# Designing a minibinder for a Brevundimonas BLUF protein

The target is a BLUF domain-containing protein from Brevundimonas.

Target sequence: MIRIAYRSKATRPELAVAALADIIAVSDQLNRRDGLSGGLLVSRGRFFQVLEGEAVDVDRALSRIGKDPRHKDVDVVFRSAVTRRLFRDWAVVAAQVTPDVAPEIDAAIDACDHAPVMAVERLRLLIERQRC

Starting binder: SRALIRKIRRLVDRAAADPDPGDLLDGLEVLMILFEQQLEEMIASPESSEEEKAEYRRTLRALERLMRHRERVQRRHNQ

The predicted pose of the binder on its target:
């Protein structure tokens, strides 16, 4: 089983909602069919996503995401073999929905390429807080 | 755009037909809030047509109806 994390951004600011809709559609389909788990941070057209599951399924999901013209600069910042999941299911945390944690969301997105393990842990904690 | 509206409506239909929509509903709630913010910006802009605004309002209402059904399902589950 693997865990990956990637960052990306909407091709244009006005496409951020459309890009989010596509990510939701892909992630729901893969969670149901392939048992993928993880989460998504979104802030003003910037995206940070973690996916966990079997390598073939995760790699297929990433390939589909990378072909989407609505977002660009797709950069995988973390890929590791893992023996247990950090995420039970799949969730979205958005700065525009939860403004009290928006600085934490932005910090995780800003840090993801130089501190990806910390960014993954921040996403996990934000999802746990959202469920409480 | 009409492509975005079609995508959202397909997702709403998929969630409404699903007896256990789970994560899809959570994602659609986030999408609904961001979509509403986009509509507010569109209404404030003189450049958007009334037809486009009306399509966005109808789509937002469909999302809102879905979220009301979610609340009923979640209350039964917690009982």
């Amino acid at each position: 089983m693997i865990r990956i994390a990637y960052r990306s951004k909407a091709t244009r600011p006005e496409l951020a909602v459309a890009a989010l809709a596509d990510i939701i559609a892909v992630s729901d389909q893969l969670n149901r069919r392939d048992g993928l788990s993880g989460g998504l941070l979104v802030s003003r057209g910037r995206f940070f996503q973690v996916l966990e599951g079997e390598a073939v399924d995760v790699d297929r999901a990433l390939s589909r995401i990378g072909k989407d013209p609505r977002h660009k600069d797709v950069d995988v910042v973390f890929r590791s073999a893992v023996t247990r999941r950090l995420f039970r299911d799949w969730a979205v945390v958005a700065a525009q929905v939860t403004p009290d944690v928006a600085p934490e969301i932005d910090a995780a997105i800003d840090a993801c390429d130089h501190a990806p393990v910390m960014a993954v842990e921040r996403l996990r904690l934000l999802i746990e807080r959202q469920r409480c | 755009s009409r492509a975005l509206i079609r995508k959202i409506r397909r997702l709403v239909d998929r969630a409404a037909a699903d007896p256990d929509p789970g994560d899809l509903l959570d994602g659609l709630e986030v999408l609904m809030i961001l979509f509403e913010q986009q509509l507010e910006e569109m209404i404030a802009s003189p450049e958007s047509s009334e037809e486009e605004k009306a399509e966005y309002r109808r789509t937002l209402r469909a999302l809102e109806r879905l979220m009301r059904h979610r609340e009923r399902v979640q209350r039964r589950h917690n009982q």

All structures and outcomes here come from computation, not from an assay.

## Helix 2 near target Val17, Gln96 and Val97

The first candidate changes binder Leu34 to Gln and is predicted to bind far worse. Leu34, on helix 2, rests against target Gln96, whereas the variant has no reliable bound position. A polar amide probably makes a poor substitute for this hydrocarbon contact.

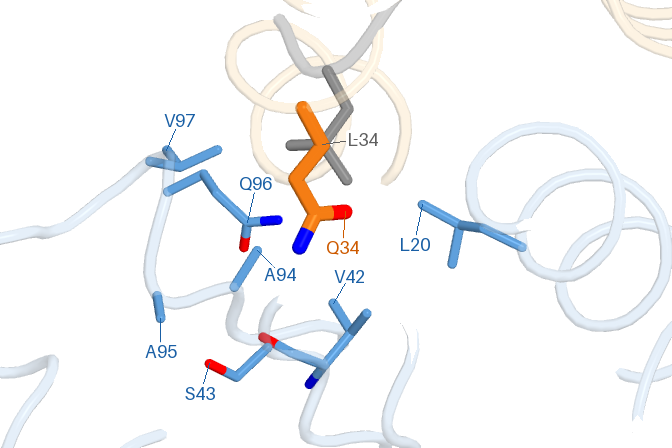
Leu34 to Gln, overlaid on the earlier pose, with the old side chain gray, the new one orange, and target residues including Ala94, Gln96 and Val97 blue. Only one of the repeated predictions is pictured each time, with dashes for its possible hydrogen bonds; only those that persist from model to model count as bonds in the text.

With Phe35 to Arg, the modelled interface deteriorates sharply. The original ring lies against target Val17, and the variant cannot be placed with confidence. Valine's side chain offers nothing to offset a charge, which may explain the loss.

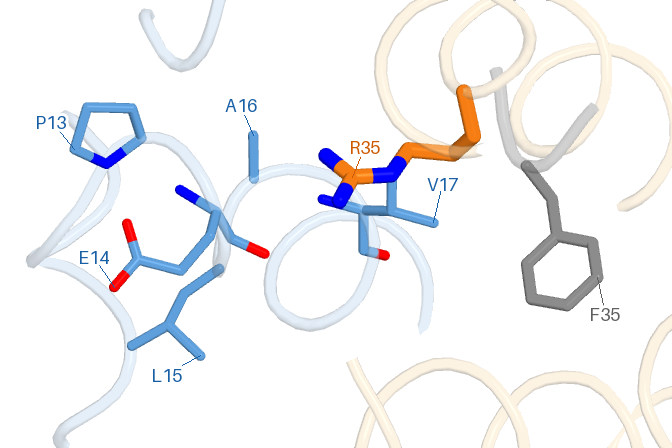
Phe35 to Arg, overlaid on the earlier pose near target Glu14 and Val17.

Phe35 to Val is computed to be highly unfavorable. The binding arrangement becomes uncertain even though the side chain stays nonpolar, perhaps because valine is too short to cover target Val17.

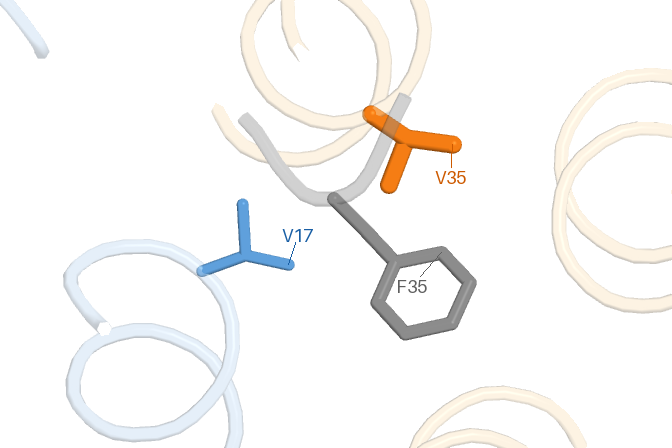
Phe35 to Val, beside target Val17.

For Phe35 to His, the predicted effect is strongly negative, and no dependable complex emerges. Histidine keeps a ring, but a smaller, more polar one. Together, the three replacements suggest that the contact with target Val17 needs both bulk and hydrophobicity.

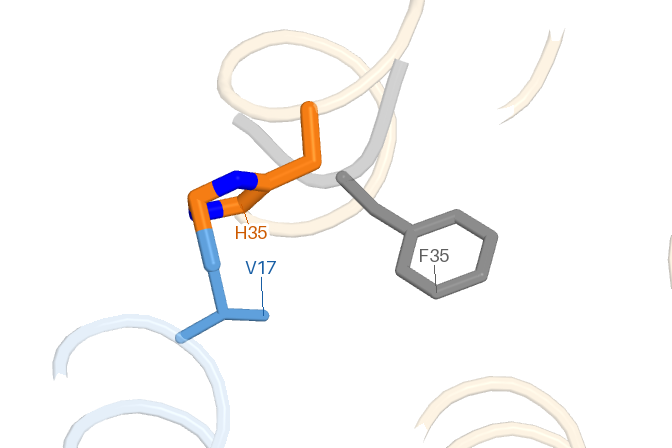
Phe35 to His, beside target Val17.

Pairing Ile33 to Ala with Phe35 to Val is predicted to destabilize the complex severely. The substitutions shorten side chains that touch target Val97 and Val17, respectively, and leave the binder's position unresolved. Val35 alone already does this, so the cost of Ala33 is unknown.

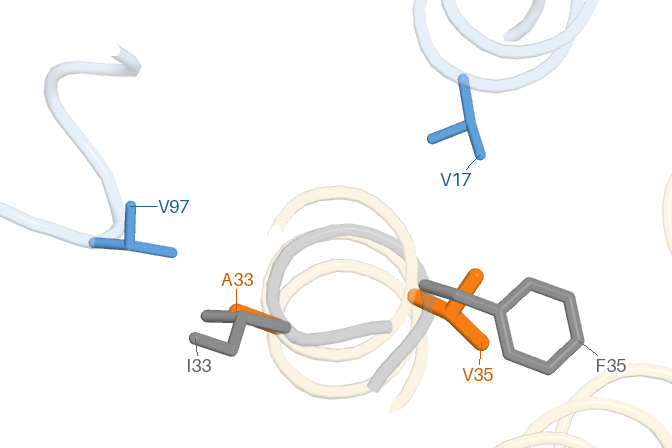
Ile33 to Ala and Phe35 to Val, with target Val17 and Val97.

The candidate with Asp23 to Arg and Phe35 to Glu is predicted to bind far worse. Binder Asp23, early in helix 2, touches target Trp90 and hydrogen-bonds to its backbone, close to the like charge of target Asp89. Arginine could relieve that repulsion, but there is no trustworthy pose to check, and losing Phe35 could account for the result by itself.

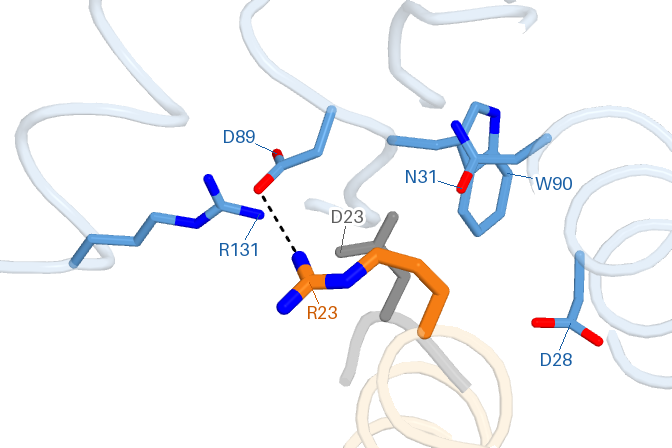
Asp23 to Arg, near target Asp89, Trp90 and Arg131.

## Helix 1, the loop and the start of helix 2

Lys7 to Glu with Pro21 to Ile has a large negative predicted effect. Binder Lys7, on helix 1, touches target Ala21 and forms a salt bridge with Asp22, though it also lies near target Arg70. The loop's Pro21 only grazes target Arg32. The variant's placement is uncertain, plausibly because two acids would now face each other, but the loss of proline's rigidity could also contribute.

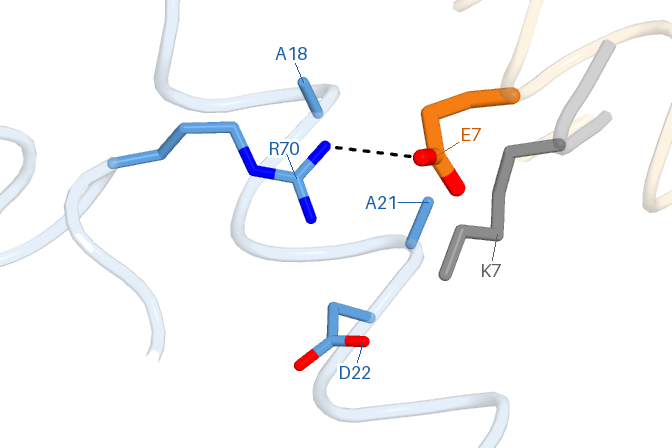
Lys7 to Glu, with target Ala21, Asp22 and Arg70.

Changing Leu28 to Gly is computed to be very unfavorable. Binder Leu28 has no consistent target contact, so contacts do not explain why the variant lacks a well-defined pose. Glycine may weaken helix 2 or the binder's internal packing.

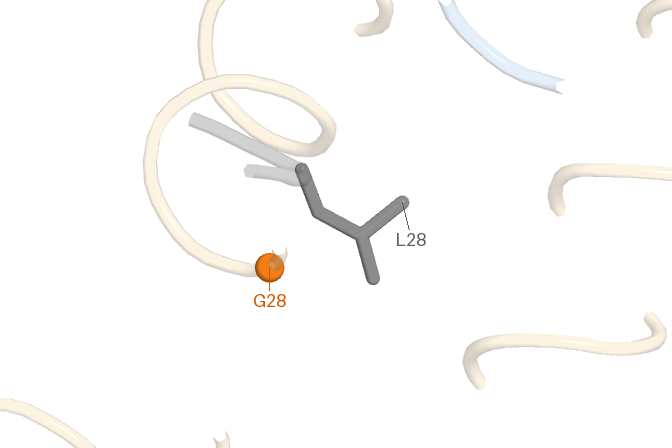
Leu28 to Gly, with no target residue close enough to draw.

Leu11 to Arg together with Leu24 to Phe is predicted to destabilize the complex greatly. Leu11 on helix 1 sits against target Ala25, and Leu24 on helix 2 against target Asp28. No convincing binding mode remains, and this candidate alone cannot separate the added charge from the added bulk.

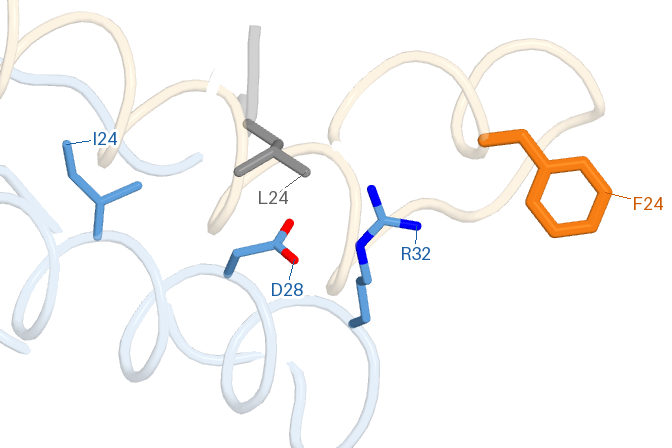
Leu24 to Phe, overlaid on the earlier pose near target Ile24, Asp28 and Arg32.

## Along the face of helix 2

Asp23 to Ala with Val30 to Ile is predicted to bind about as well as the starting sequence, which remains the working design. Ala23 removes the repulsion with target Asp89 but gives up the hydrogen bond and most of the contact with Trp90. Ile30 keeps the contact with target Val92 and also reaches Val97. Gains and losses may cancel, or both may be minor.

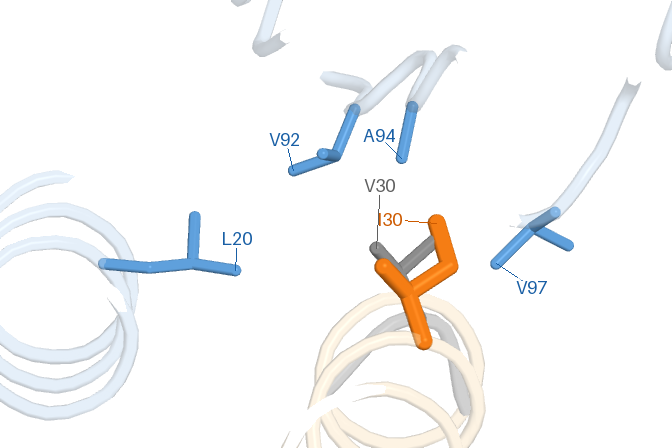
Val30 to Ile, with target Leu20, Val92, Ala94 and Val97.

After Leu34 to Ile, the modelled interface deteriorates drastically. Leucine meets target Gln96, while its isomer yields no reliable pose. Since glutamine also fares badly, the site seems to depend on leucine's shape as well as its nonpolar character; isoleucine branches closer to the backbone.

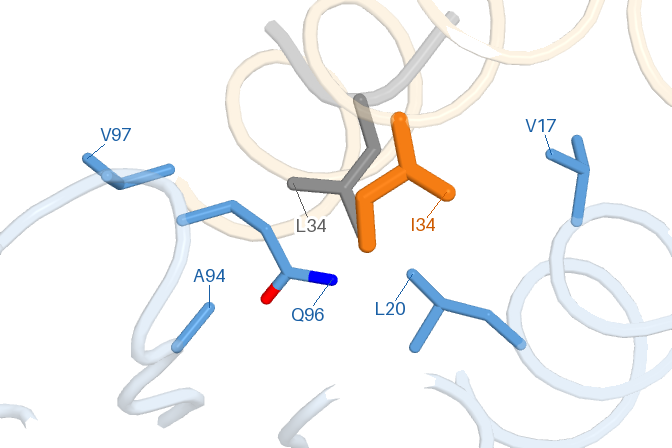
Leu34 to Ile, near target Ala94, Gln96 and Val97.

Ile33 to Leu is predicted to bind worse. Both side chains touch target Val97, so the contacts leave the difference unexplained.

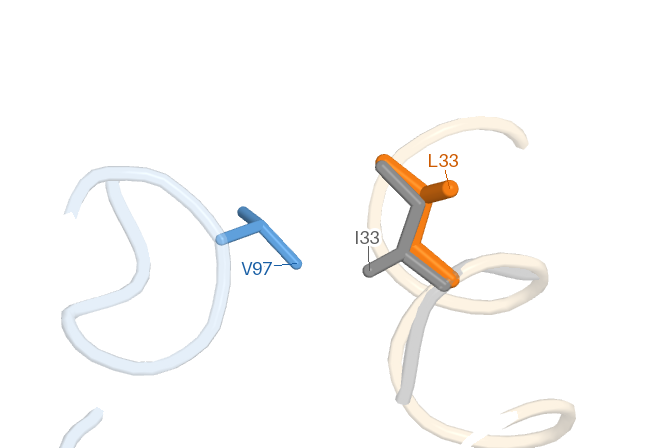
Ile33 to Leu, beside target Val97.

Leu24 to Phe on its own is predicted to bind far better and becomes the working design. The ring keeps the contact with target Asp28 and adds target Ile24, probably burying more nonpolar surface. Binder Asp23, Leu31 and Leu34 gain contacts with target Ala91, Ile24 and Val97, respectively, although Leu4 leaves target Val17 and Asp23 loses its hydrogen bond to target Trp90. This points to Arg11 as the likely problem in the earlier pairing.

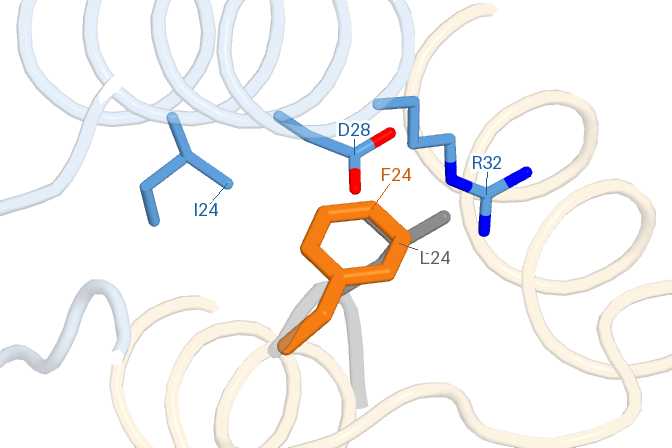
Leu24 to Phe, with target Ile24, Asp28 and Arg32.

## The loop beside target Asp28 and Arg32

With Asp18 to Tyr, the modelled interface improves, and the substitution is kept. Binder Asp18 forms a salt bridge with target Arg32. Tyrosine instead lies against both Arg32 and target Asp28 and hydrogen-bonds to the latter, so a broad ring with a hydroxyl appears to suit this charged pair. Binder Arg14 also gains a hydrogen bond to the backbone of target Ala25, the Asp20 backbone gains one to Arg32, and Leu4 returns to target Val17.

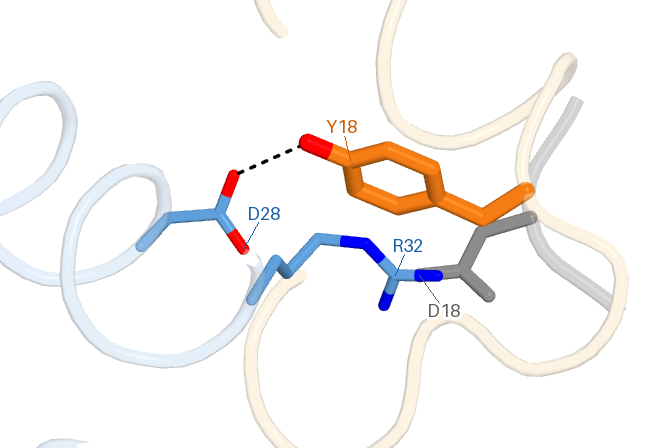
Asp18 to Tyr, with target Asp28 and Arg32.

The predicted effect of Asp20 to Arg is strongly negative. The loop's backbone hydrogen bond from this position to target Arg32 gives way to a bond with target Asn31. Binder Tyr18 also loses its hold on target Asp28, and Gln38 its packing with target Glu14. A positive charge near Arg32 may displace the loop.

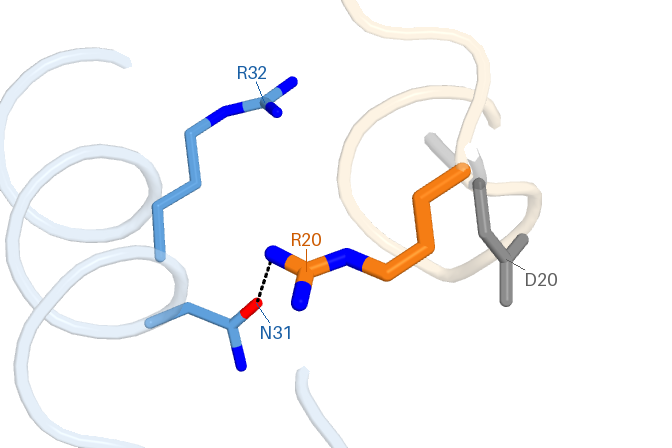
Asp20 to Arg, with target Asn31 and Arg32.

## Helix 2 against the target strand

Asp23 to Glu with Gly27 to Ala is predicted to stabilize the complex, and both join the working design. Glu23 keeps aspartate's salt bridge to target Arg131 and its contacts with Trp90 and Ala91. It adds packing and a backbone hydrogen bond with target Asp89, despite their like charges. Ala27 settles against target Ile24 and Val92, which glycine scarcely reaches, and may also steady the helix. Either substitution or both could supply the gain.

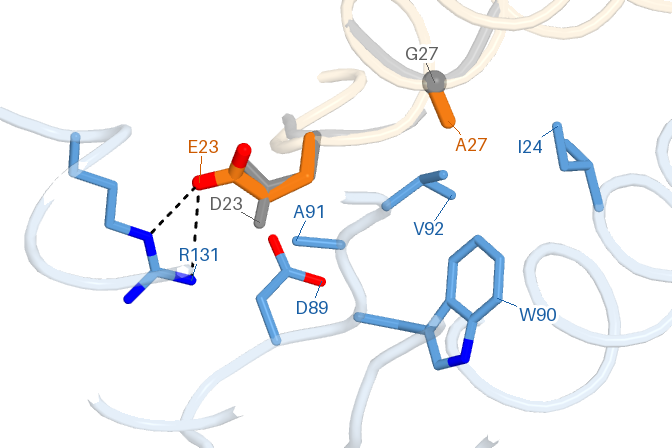
Asp23 to Glu and Gly27 to Ala, near target Ile24, Asp89, Trp90, Val92 and Arg131.

Glu23 to Asn is computed to be roughly neutral, so Glu23 stays. Asparagine gives up the salt bridge and packing but hydrogen-bonds to target Asp89 and the Trp90 backbone. These bonds and the relief of charge repulsion may compensate.

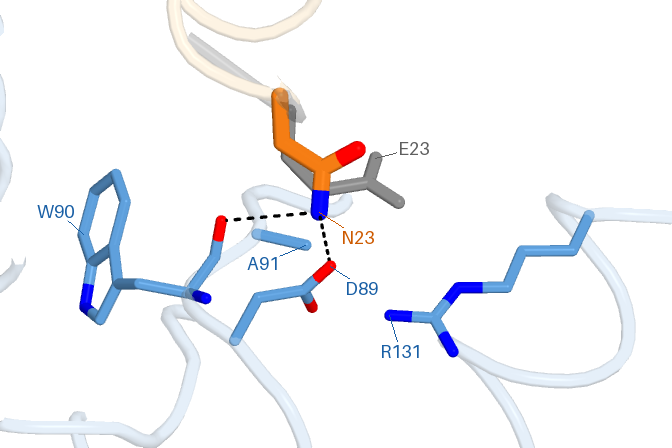
Glu23 to Asn, with target Asp89, Trp90, Ala91 and Arg131.

## The loop and the start of helix 1

Reverting Tyr18 to Asp is predicted to destabilize the complex greatly. The salt bridge to target Arg32 returns, but the hydrogen bond and packing with target Asp28 disappear. Binder Glu23 and Leu31 also lose contacts, while Lys7 gains one with target Asp22. Spanning Asp28 and Arg32 seems to be worth more than the ion pair.

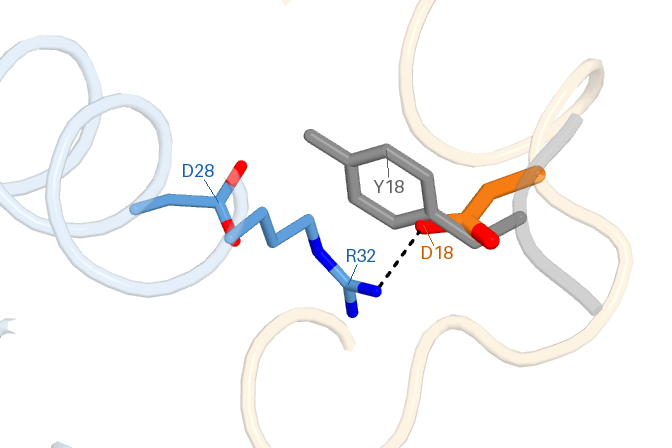
Tyr18 to Asp, with target Asp28 and Arg32.

Leu4 to Ala with Pro21 to Gly is predicted to bind far worse. Ala4 no longer holds target Val17 and Ala18, and Gly21 loses proline's backbone hydrogen bond to target Arg32. Binder Tyr18, Asp20 and Glu23 lose contacts too. Reduced helix 1 packing, a more flexible loop or both could be responsible.

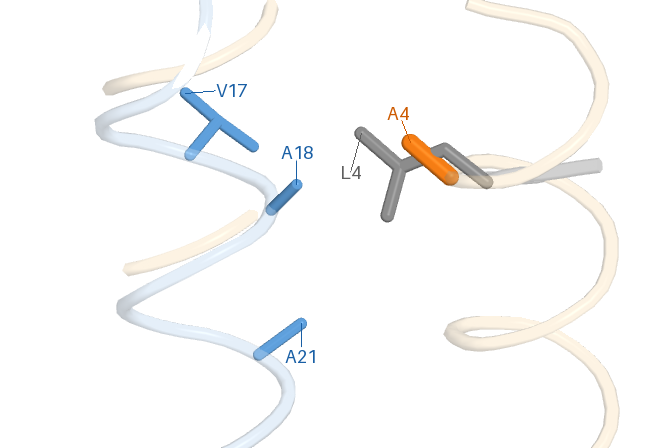
Leu4 to Ala, with target Val17, Ala18 and Ala21.

## The whole interface

The best design carries Asp18 to Tyr, Asp23 to Glu, Leu24 to Phe and Gly27 to Ala. It is predicted to bind far better than the start, with a confidently modelled interface.

Final binder: SRALIRKIRRLVDRAAAYPDPGEFLDALEVLMILFEQQLEEMIASPESSEEEKAEYRRTLRALERLMRHRERVQRRHNQ

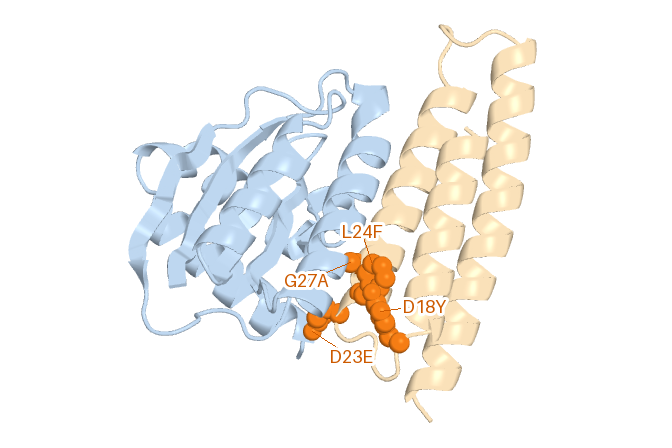
The final complex, with the target pale blue, the binder pale orange and side chains that differ from the start as orange spheres.

The predictions favor a closely fitted nonpolar face on binder helix 2: Phe24 against target Ile24 and Asp28, Ile33 against Val97, Leu34 against Ala94, Gln96 and Val97, and Phe35 against Val17. Binder Ala27, Val30 and Leu31 fill out this face. In the loop, they favor tyrosine at position 18, spanning target Asp28 and Arg32. Binder position 23 is more tolerant, accepting glutamate or asparagine.

They disfavor smaller or polar residues at binder position 35, glutamine at 34, swaps between leucine and isoleucine at 33 or 34, arginine at 20 and glycine at 28. Keeping binder Leu4 and Leu11 for packing, Lys7 for its salt bridge and Pro21 in the loop also appears favorable, though that evidence comes only from paired substitutions.